# Nanobody design against a Microbacteriaceae HIRAN domain-containing protein

Target, a HIRAN domain-containing protein from Microbacteriaceae: MWPFKRRRAASSVPVGAVDLRGLESTRVRVKGTAHYVAQELRESMGGPVYVLRREPGNPHDGWALAVWWGEQRVGYVSAAKAAALSPLLDRVGDTFVVSGMGAYTNSTRLWVDLPKVPALRAFVGSRSVGGSSTF

Starting nanobody, numbered sequentially along the chain: EVQLVESGGGVVQPGGSLRLSCAASGSIFSLYYVAWYRQAPGKQRELVALITSNGKAYSADSVKGRFTISRVNAKDTVYLQMNSLRPEDTALYYCYMFDPETGFLNSYWGQGTLVTVSS

Predicted complex (target, then binder):
Amino acid sequence: MWPFKRRRAASSVPVGAVDLRGLESTRVRVKGTAHYVAQELRESMGGPVYVLRREPGNPHDGWALAVWWGEQRVGYVSAAKAAALSPLLDRVGDTFVVSGMGAYTNSTRLWVDLPKVPALRAFVGSRSVGGSSTF
Amino acid sequence: EVQLVESGGGVVQPGGSLRLSCAASGSIFSLYYVAWYRQAPGKQRELVALITSNGKAYSADSVKGRFTISRVNAKDTVYLQMNSLRPEDTALYYCYMFDPETGFLNSYWGQGTLVTVSS
């Protein structure tokens, strides 16, 4: 039986997700992984691709930006970075694809590549030029 | 197209056992991670068990010691053995298969199989 190659799965961006992997970025540690990642799985979780999901209804932080790997929440972007990025992200979507790095032997840290603010601002501006509502 | 078909759900008394199956079609199943999730009415979906491509198994704390995940790659099938069932295990159980190299970009859900535990 042949692998899934004829089913374009490896190169697809999920419908509705905004792909940020092309932007100049900074690699940061995912916060709170000890709470969200079971100890038995910590060396087996994470990989080169993550999804950021906006949580505007989060009761503790309206700027919250959750980090997902597959169907598993693995943590959050720090509050400071989320406050800087989420207002811009909200202008273009609620679900974002980023690159990163997973756990490996002797490390349980997960990492995501966050766009630098100037790059994200330029990205948002290029997508909303015709739709600006600064009026 | 990859399809996941769950089976083995049903109605059972507390203390009983069920074995759920998740069969994949047309896949490179052996390279994928497979998980069972469950969702009861009015509750958030939760991870129940996960097995890695190399066979490392995990069960959530709420079911640890009672539920065991296993895989048979020759059959493209994952099993969830559910023992000592309790009323709080009543839920729709979903199989979820994903490629760890791309995360959820290459992932698939089954349709779910209902487990009801009641006396």

Every structure and binding outcome here comes from computation, not experiment.

Mutant 1. The N106V variant should bind about as well as the parent sequence, which is retained. In the binder's CDR3, Asn106 rests against target Ala9 and Ala10, whereas valine only grazes Ser11. The pose shifts, and binder Tyr37 loses its hydrogen bond to the target's Glu71 backbone, at no evident net cost.

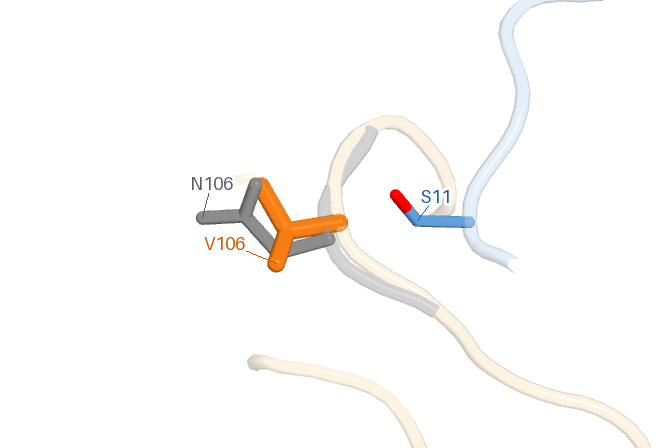
N106V beside target Ser11, with the old binder laid onto the new pose, the old side chain gray, the new one orange and target residues blue. In every panel, a dashed line is a polar contact in that particular model; the discussion ignores those that don't recur across predictions.

Mutant 2. Adding F104Q should make binding much tighter, and this becomes the parent sequence. CDR3 Phe104 lies against target Pro14, Val51 and Gly70. Glutamine keeps the Val51 contact and hydrogen-bonds to target Arg53, which a phenyl ring cannot do, so the site seems to suit a polar tip. The pose also moves, and a new salt bridge from binder Glu1 to target Arg8 may contribute.

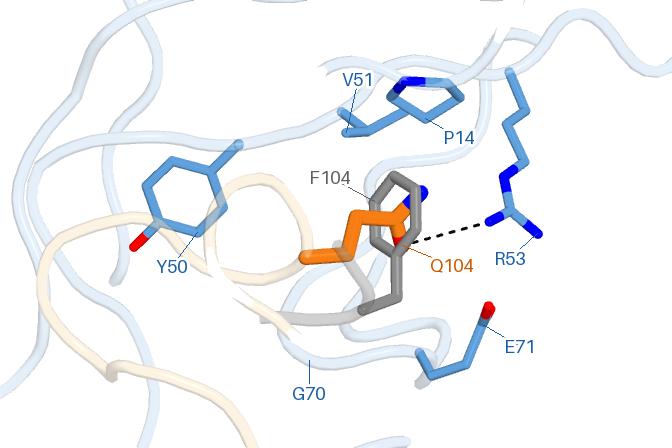
F104Q with target Pro14, Val51, Arg53, Gly70 and Glu71.

Mutant 3. I'd call L105T with S107W a large predicted loss, and neither is kept. In CDR3, Leu105 forms a backbone hydrogen bond with target Ser12 and nestles against Val13, Val49 and Val97, while binder Ser107 hardly reaches the target. The mutant cannot be placed reliably. Threonine may underfill the hydrophobic patch, or tryptophan may crowd its surroundings.

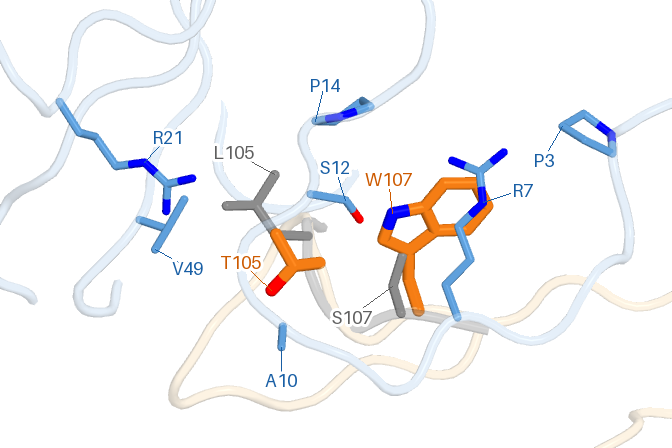
L105T and S107W with target residues including Ala10, Ser12, Pro14 and Val49.

Mutant 4. The L105Y, N106P variant should bind far less tightly than the parent sequence and is dropped. Again there is no dependable model of the complex. Tyrosine may be too bulky for the leucine's place among the target valines. Proline, replacing an asparagine that just brushes target Ser11, could distort the neighboring backbone bond to Ser12.

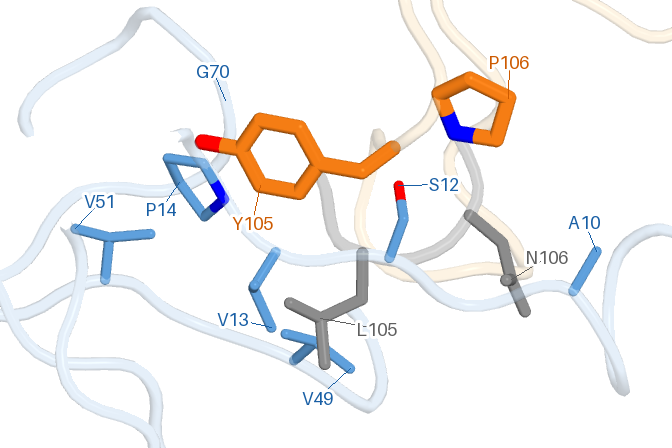
L105Y and N106P with target residues including Ser12, Val13, Pro14 and Val49.

Mutant 5. Adding Y33F and Y58S should leave binding about the same, so the parent sequence stands. At CDR1 position 33, phenylalanine gives up tyrosine's hydrogen bond to the target's Ser44 backbone but still leans on Trp69. At CDR2 position 58, serine keeps target Glu40 and Leu41 and loses Ala38. Both hydroxyl and ring losses appear tolerable, though a new backbone hydrogen bond from binder Pro100 to target Trp69 may compensate.

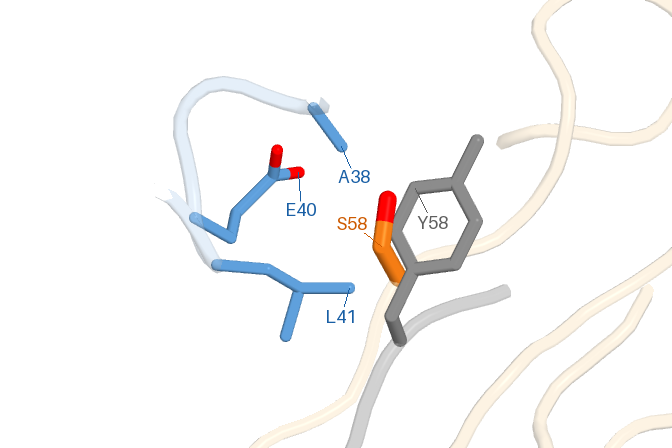
Y58S with target Ala38, Glu40 and Leu41.

Mutant 6. I'd call I28D with F98M a predicted gain, and both enter the parent sequence. CDR1 Ile28 has no lasting contact, while aspartate meets target Arg6, in a basic stretch that plausibly welcomes an acid. CDR3 Met98 covers target Trp69 and Gly70, as phenylalanine does. The pose adjusts: binder Ser27, Leu31 and Tyr37 gain contacts with target Arg7, Arg8 and Gln72, respectively, and binder Glu1 loses its salt bridge. Neither mutation can be credited alone.

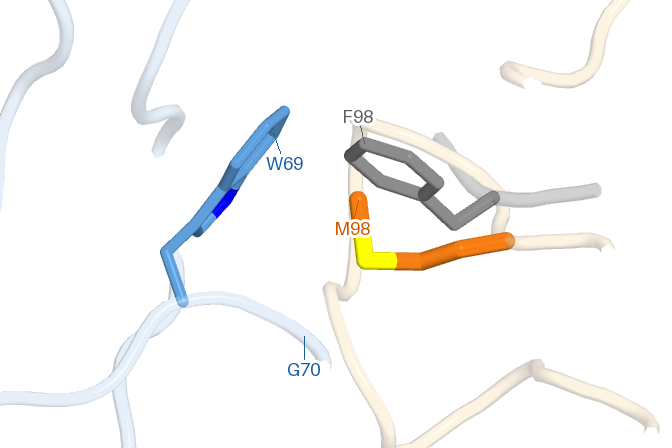
F98M with target Trp69 and Gly70.

Mutant 7. The Q104E, N106I variant should bind far less tightly than the parent sequence and is set aside. Glutamate turns the hydrogen bond with target Arg53 into a salt bridge, but also brings a negative charge close to target Glu71. Isoleucine stays against target Ala9 and Ser11 but lacks the hydrogen bond Asn106 now makes to the Ala9 backbone. Repulsion is a plausible cause, especially as valine at 106 is tolerated in an earlier pose, but the two effects are not separated.

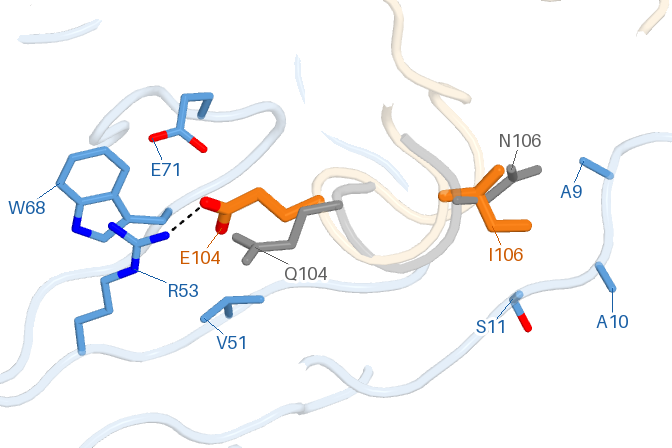
Q104E and N106I with target residues including Ala9, Ser11, Arg53 and Glu71.

Mutant 8. Adding E101S should make binding weaker, so Glu101 stays. This CDR3 glutamate only skims target Arg8, Pro48 and Val49, and serine skims the last two. The pose shifts, and binder Ser27, Asp28 and Leu31 lose their contacts with the target's Arg6 to Arg8. The acid may help hold that basic stretch from a distance.

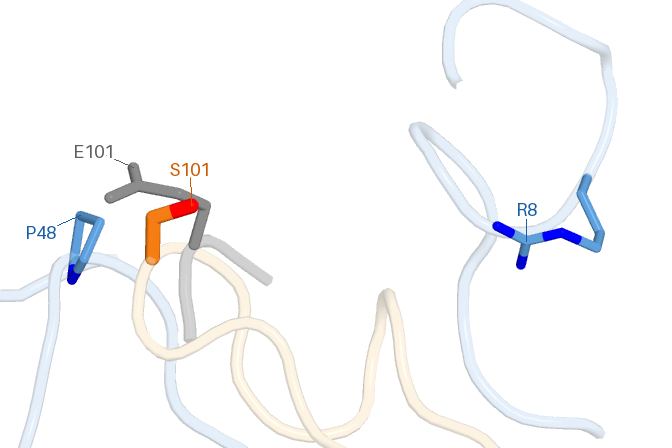
E101S with target Arg8 and Pro48.

Mutant 9. I'd call L105Y with N106L a large predicted loss, and the parent sequence is unchanged. Tyr105 touches target Pro14, Val49 and Gly70 but loses leucine's Val97 contact and backbone bond to Ser12. Leu106 keeps only target Ser11, without asparagine's bond to Ala9. Every mutant that replaces Leu105 fares badly, suggesting a close fit, although each carries a second mutation.

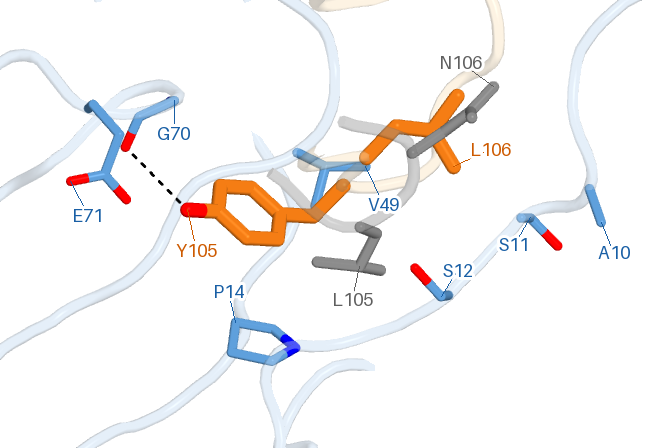
L105Y and N106L with target residues including Ser11, Ser12, Pro14, Val49 and Gly70.

Mutant 10. The Y33V, Y58D variant should bind far less tightly than the parent sequence and is not kept. Val33 loses tyrosine's hold on target Ser44 and Trp69. Asp58 retains only target Leu41, and binder Lys64 loses its salt bridge to target Glu40. Since phenylalanine and serine are tolerated together at these positions, the likely problems are the missing ring at 33, an acid near Glu40, or both.

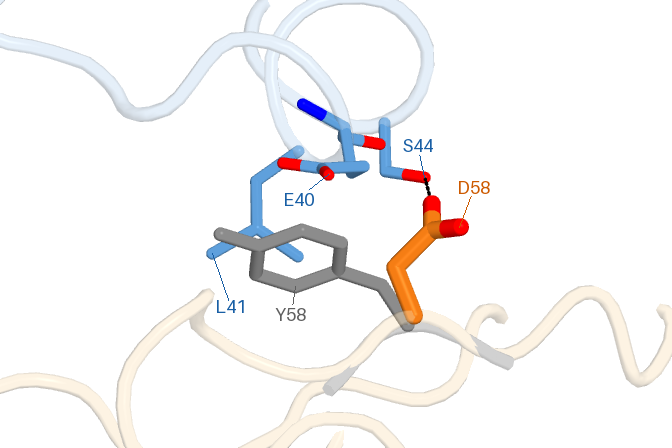
Y58D with target Glu40, Leu41 and Ser44, the old binder laid onto the new pose.

Mutant 11. Adding G103A should make binding tighter, and it joins the parent sequence. CDR3 Gly103 lightly touches target Trp69 and Gly70, and alanine adds only a glancing contact with Val49. Nearby, binder Glu101 settles on target Pro48 and binder Gln104 gains a hydrogen bond to the Gly70 backbone, so the methyl group may steady the loop. Binder Asp76 switches its salt bridge from target Arg6 to Lys5, and some CDR1 contacts with the basic stretch lapse.

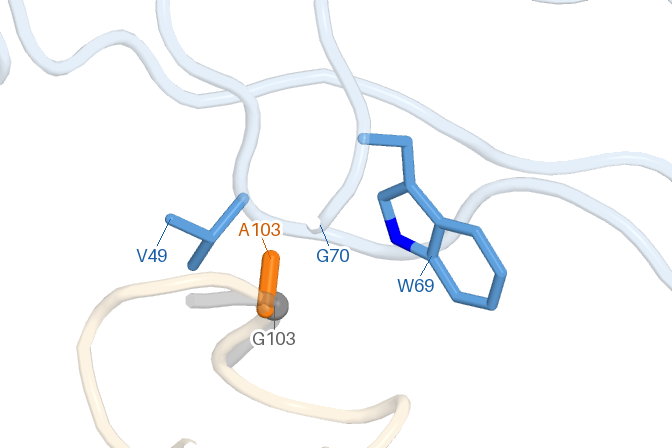
G103A with target Val49, Trp69 and Gly70.

Mutant 12. I'd call Y32D a predicted loss, and Tyr32 remains. This CDR1 tyrosine scarcely meets target Ala9, and aspartate makes no stable contact. However, binder Leu31 and Asp99 both lose target Arg8, including the Asp99 salt bridge. The ring may support those residues, and extra negative charge is evidently no general route to the basic stretch.

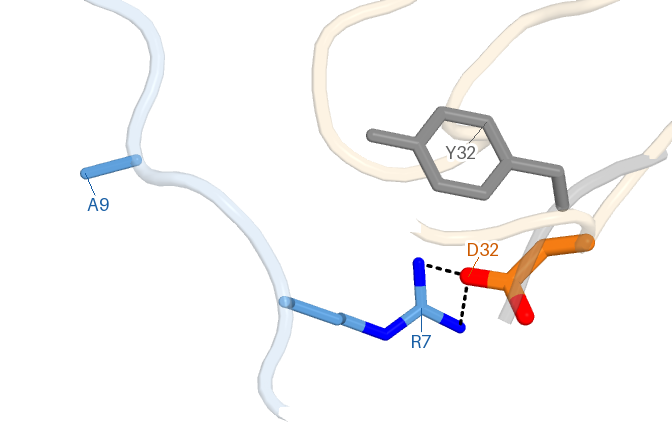
Y32D with target Arg7 and Ala9.

Mutant 13. The Y96E variant should bind far less tightly than the parent sequence and is discarded. Tyr96, at the base of CDR3, lies against target Gly70 and Glu71. With glutamate, no trustworthy pose emerges. Removing the ring and placing an acid beside Glu71 probably both hurt.

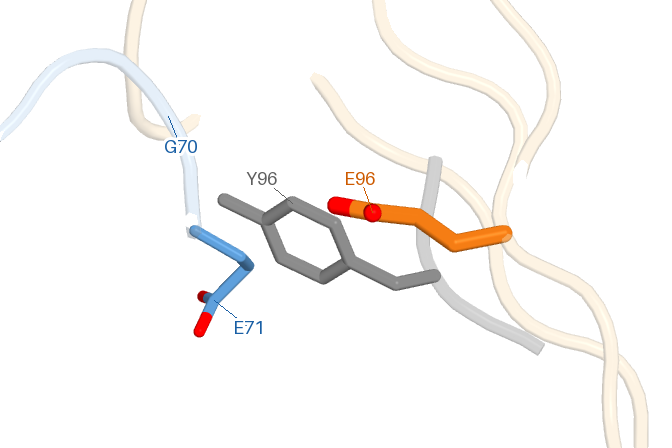
Y96E with target Gly70 and Glu71.

Mutant 14. Adding Y33R should make binding weaker, so Tyr33 is retained. Arginine preserves the hydrogen bond to the target's Ser44 backbone and still touches Trp69, but packs less against Ser44, and binder Asn106 slips off target Ala9. Taken with the phenylalanine and valine mutants, this suggests that an aromatic ring matters more than the hydrogen bond.

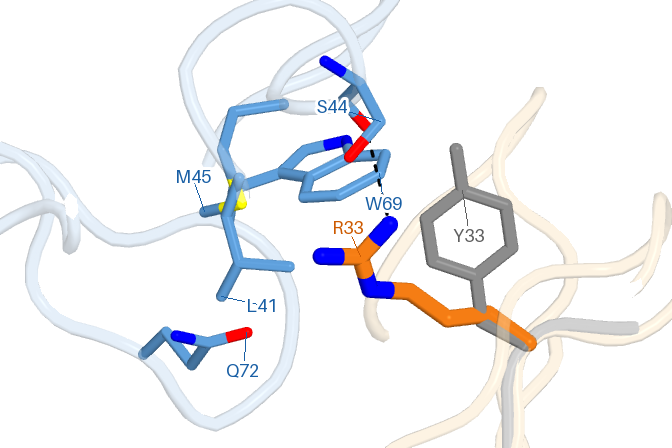
Y33R with target residues including Leu41, Ser44 and Trp69.

Mutant 15. I'd call P100L a large predicted loss, and it is not adopted. CDR3 Pro100 sits against target Trp69, while the leucine mutant has no reliable placement. Proline likely both fits against the indole ring and fixes the loop's shape in a way leucine cannot.

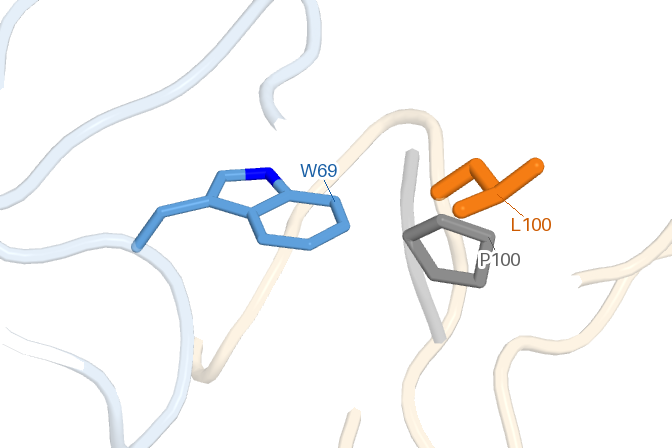
P100L with target Trp69.

The best design carries I28D, F98M, G103A and F104Q. It has a confidently modelled interface and is predicted to bind far more tightly than the starting nanobody.

Final sequence: EVQLVESGGGVVQPGGSLRLSCAASGSDFSLYYVAWYRQAPGKQRELVALITSNGKAYSADSVKGRFTISRVNAKDTVYLQMNSLRPEDTALYYCYMMDPETAQLNSYWGQGTLVTVSS

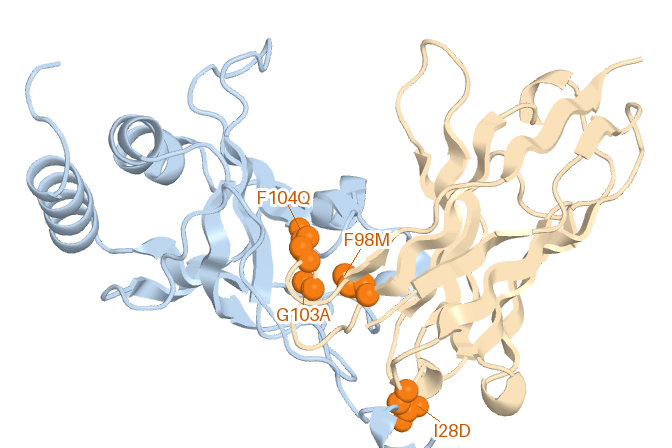
The whole final complex, with the target pale blue, the binder pale orange and side chains that differ from the start as orange spheres.

The predictions favor a binder that surrounds the target's Trp69 to Glu71 segment, with an aromatic ring at position 33, Tyr96, Met98 and Pro100, while framework Tyr37, Arg45 and Trp109 engage target Glu71. They favor alanine over glycine at 103 and a neutral, polar glutamine at 104, which in the final model bonds to the target's Gly70 backbone. Leucine suits position 105, where it meets target Val13, Pro14, Val49 and Val97 and pairs with the Ser12 backbone.

At the edges, the models place binder Asp28, Asp76 and Asp99 against the target's basic Lys5 to Arg8 stretch, and binder Lys56 and Lys64 against target Glu40. They also favor keeping Tyr32 and Glu101 despite their sparse contacts. The changes they disfavor are acids near target Glu71 or Glu40, loss of the ring at 33, and replacement of Pro100 or Leu105, although the evidence at 58, 104 (glutamate) and 105 comes only from paired mutations.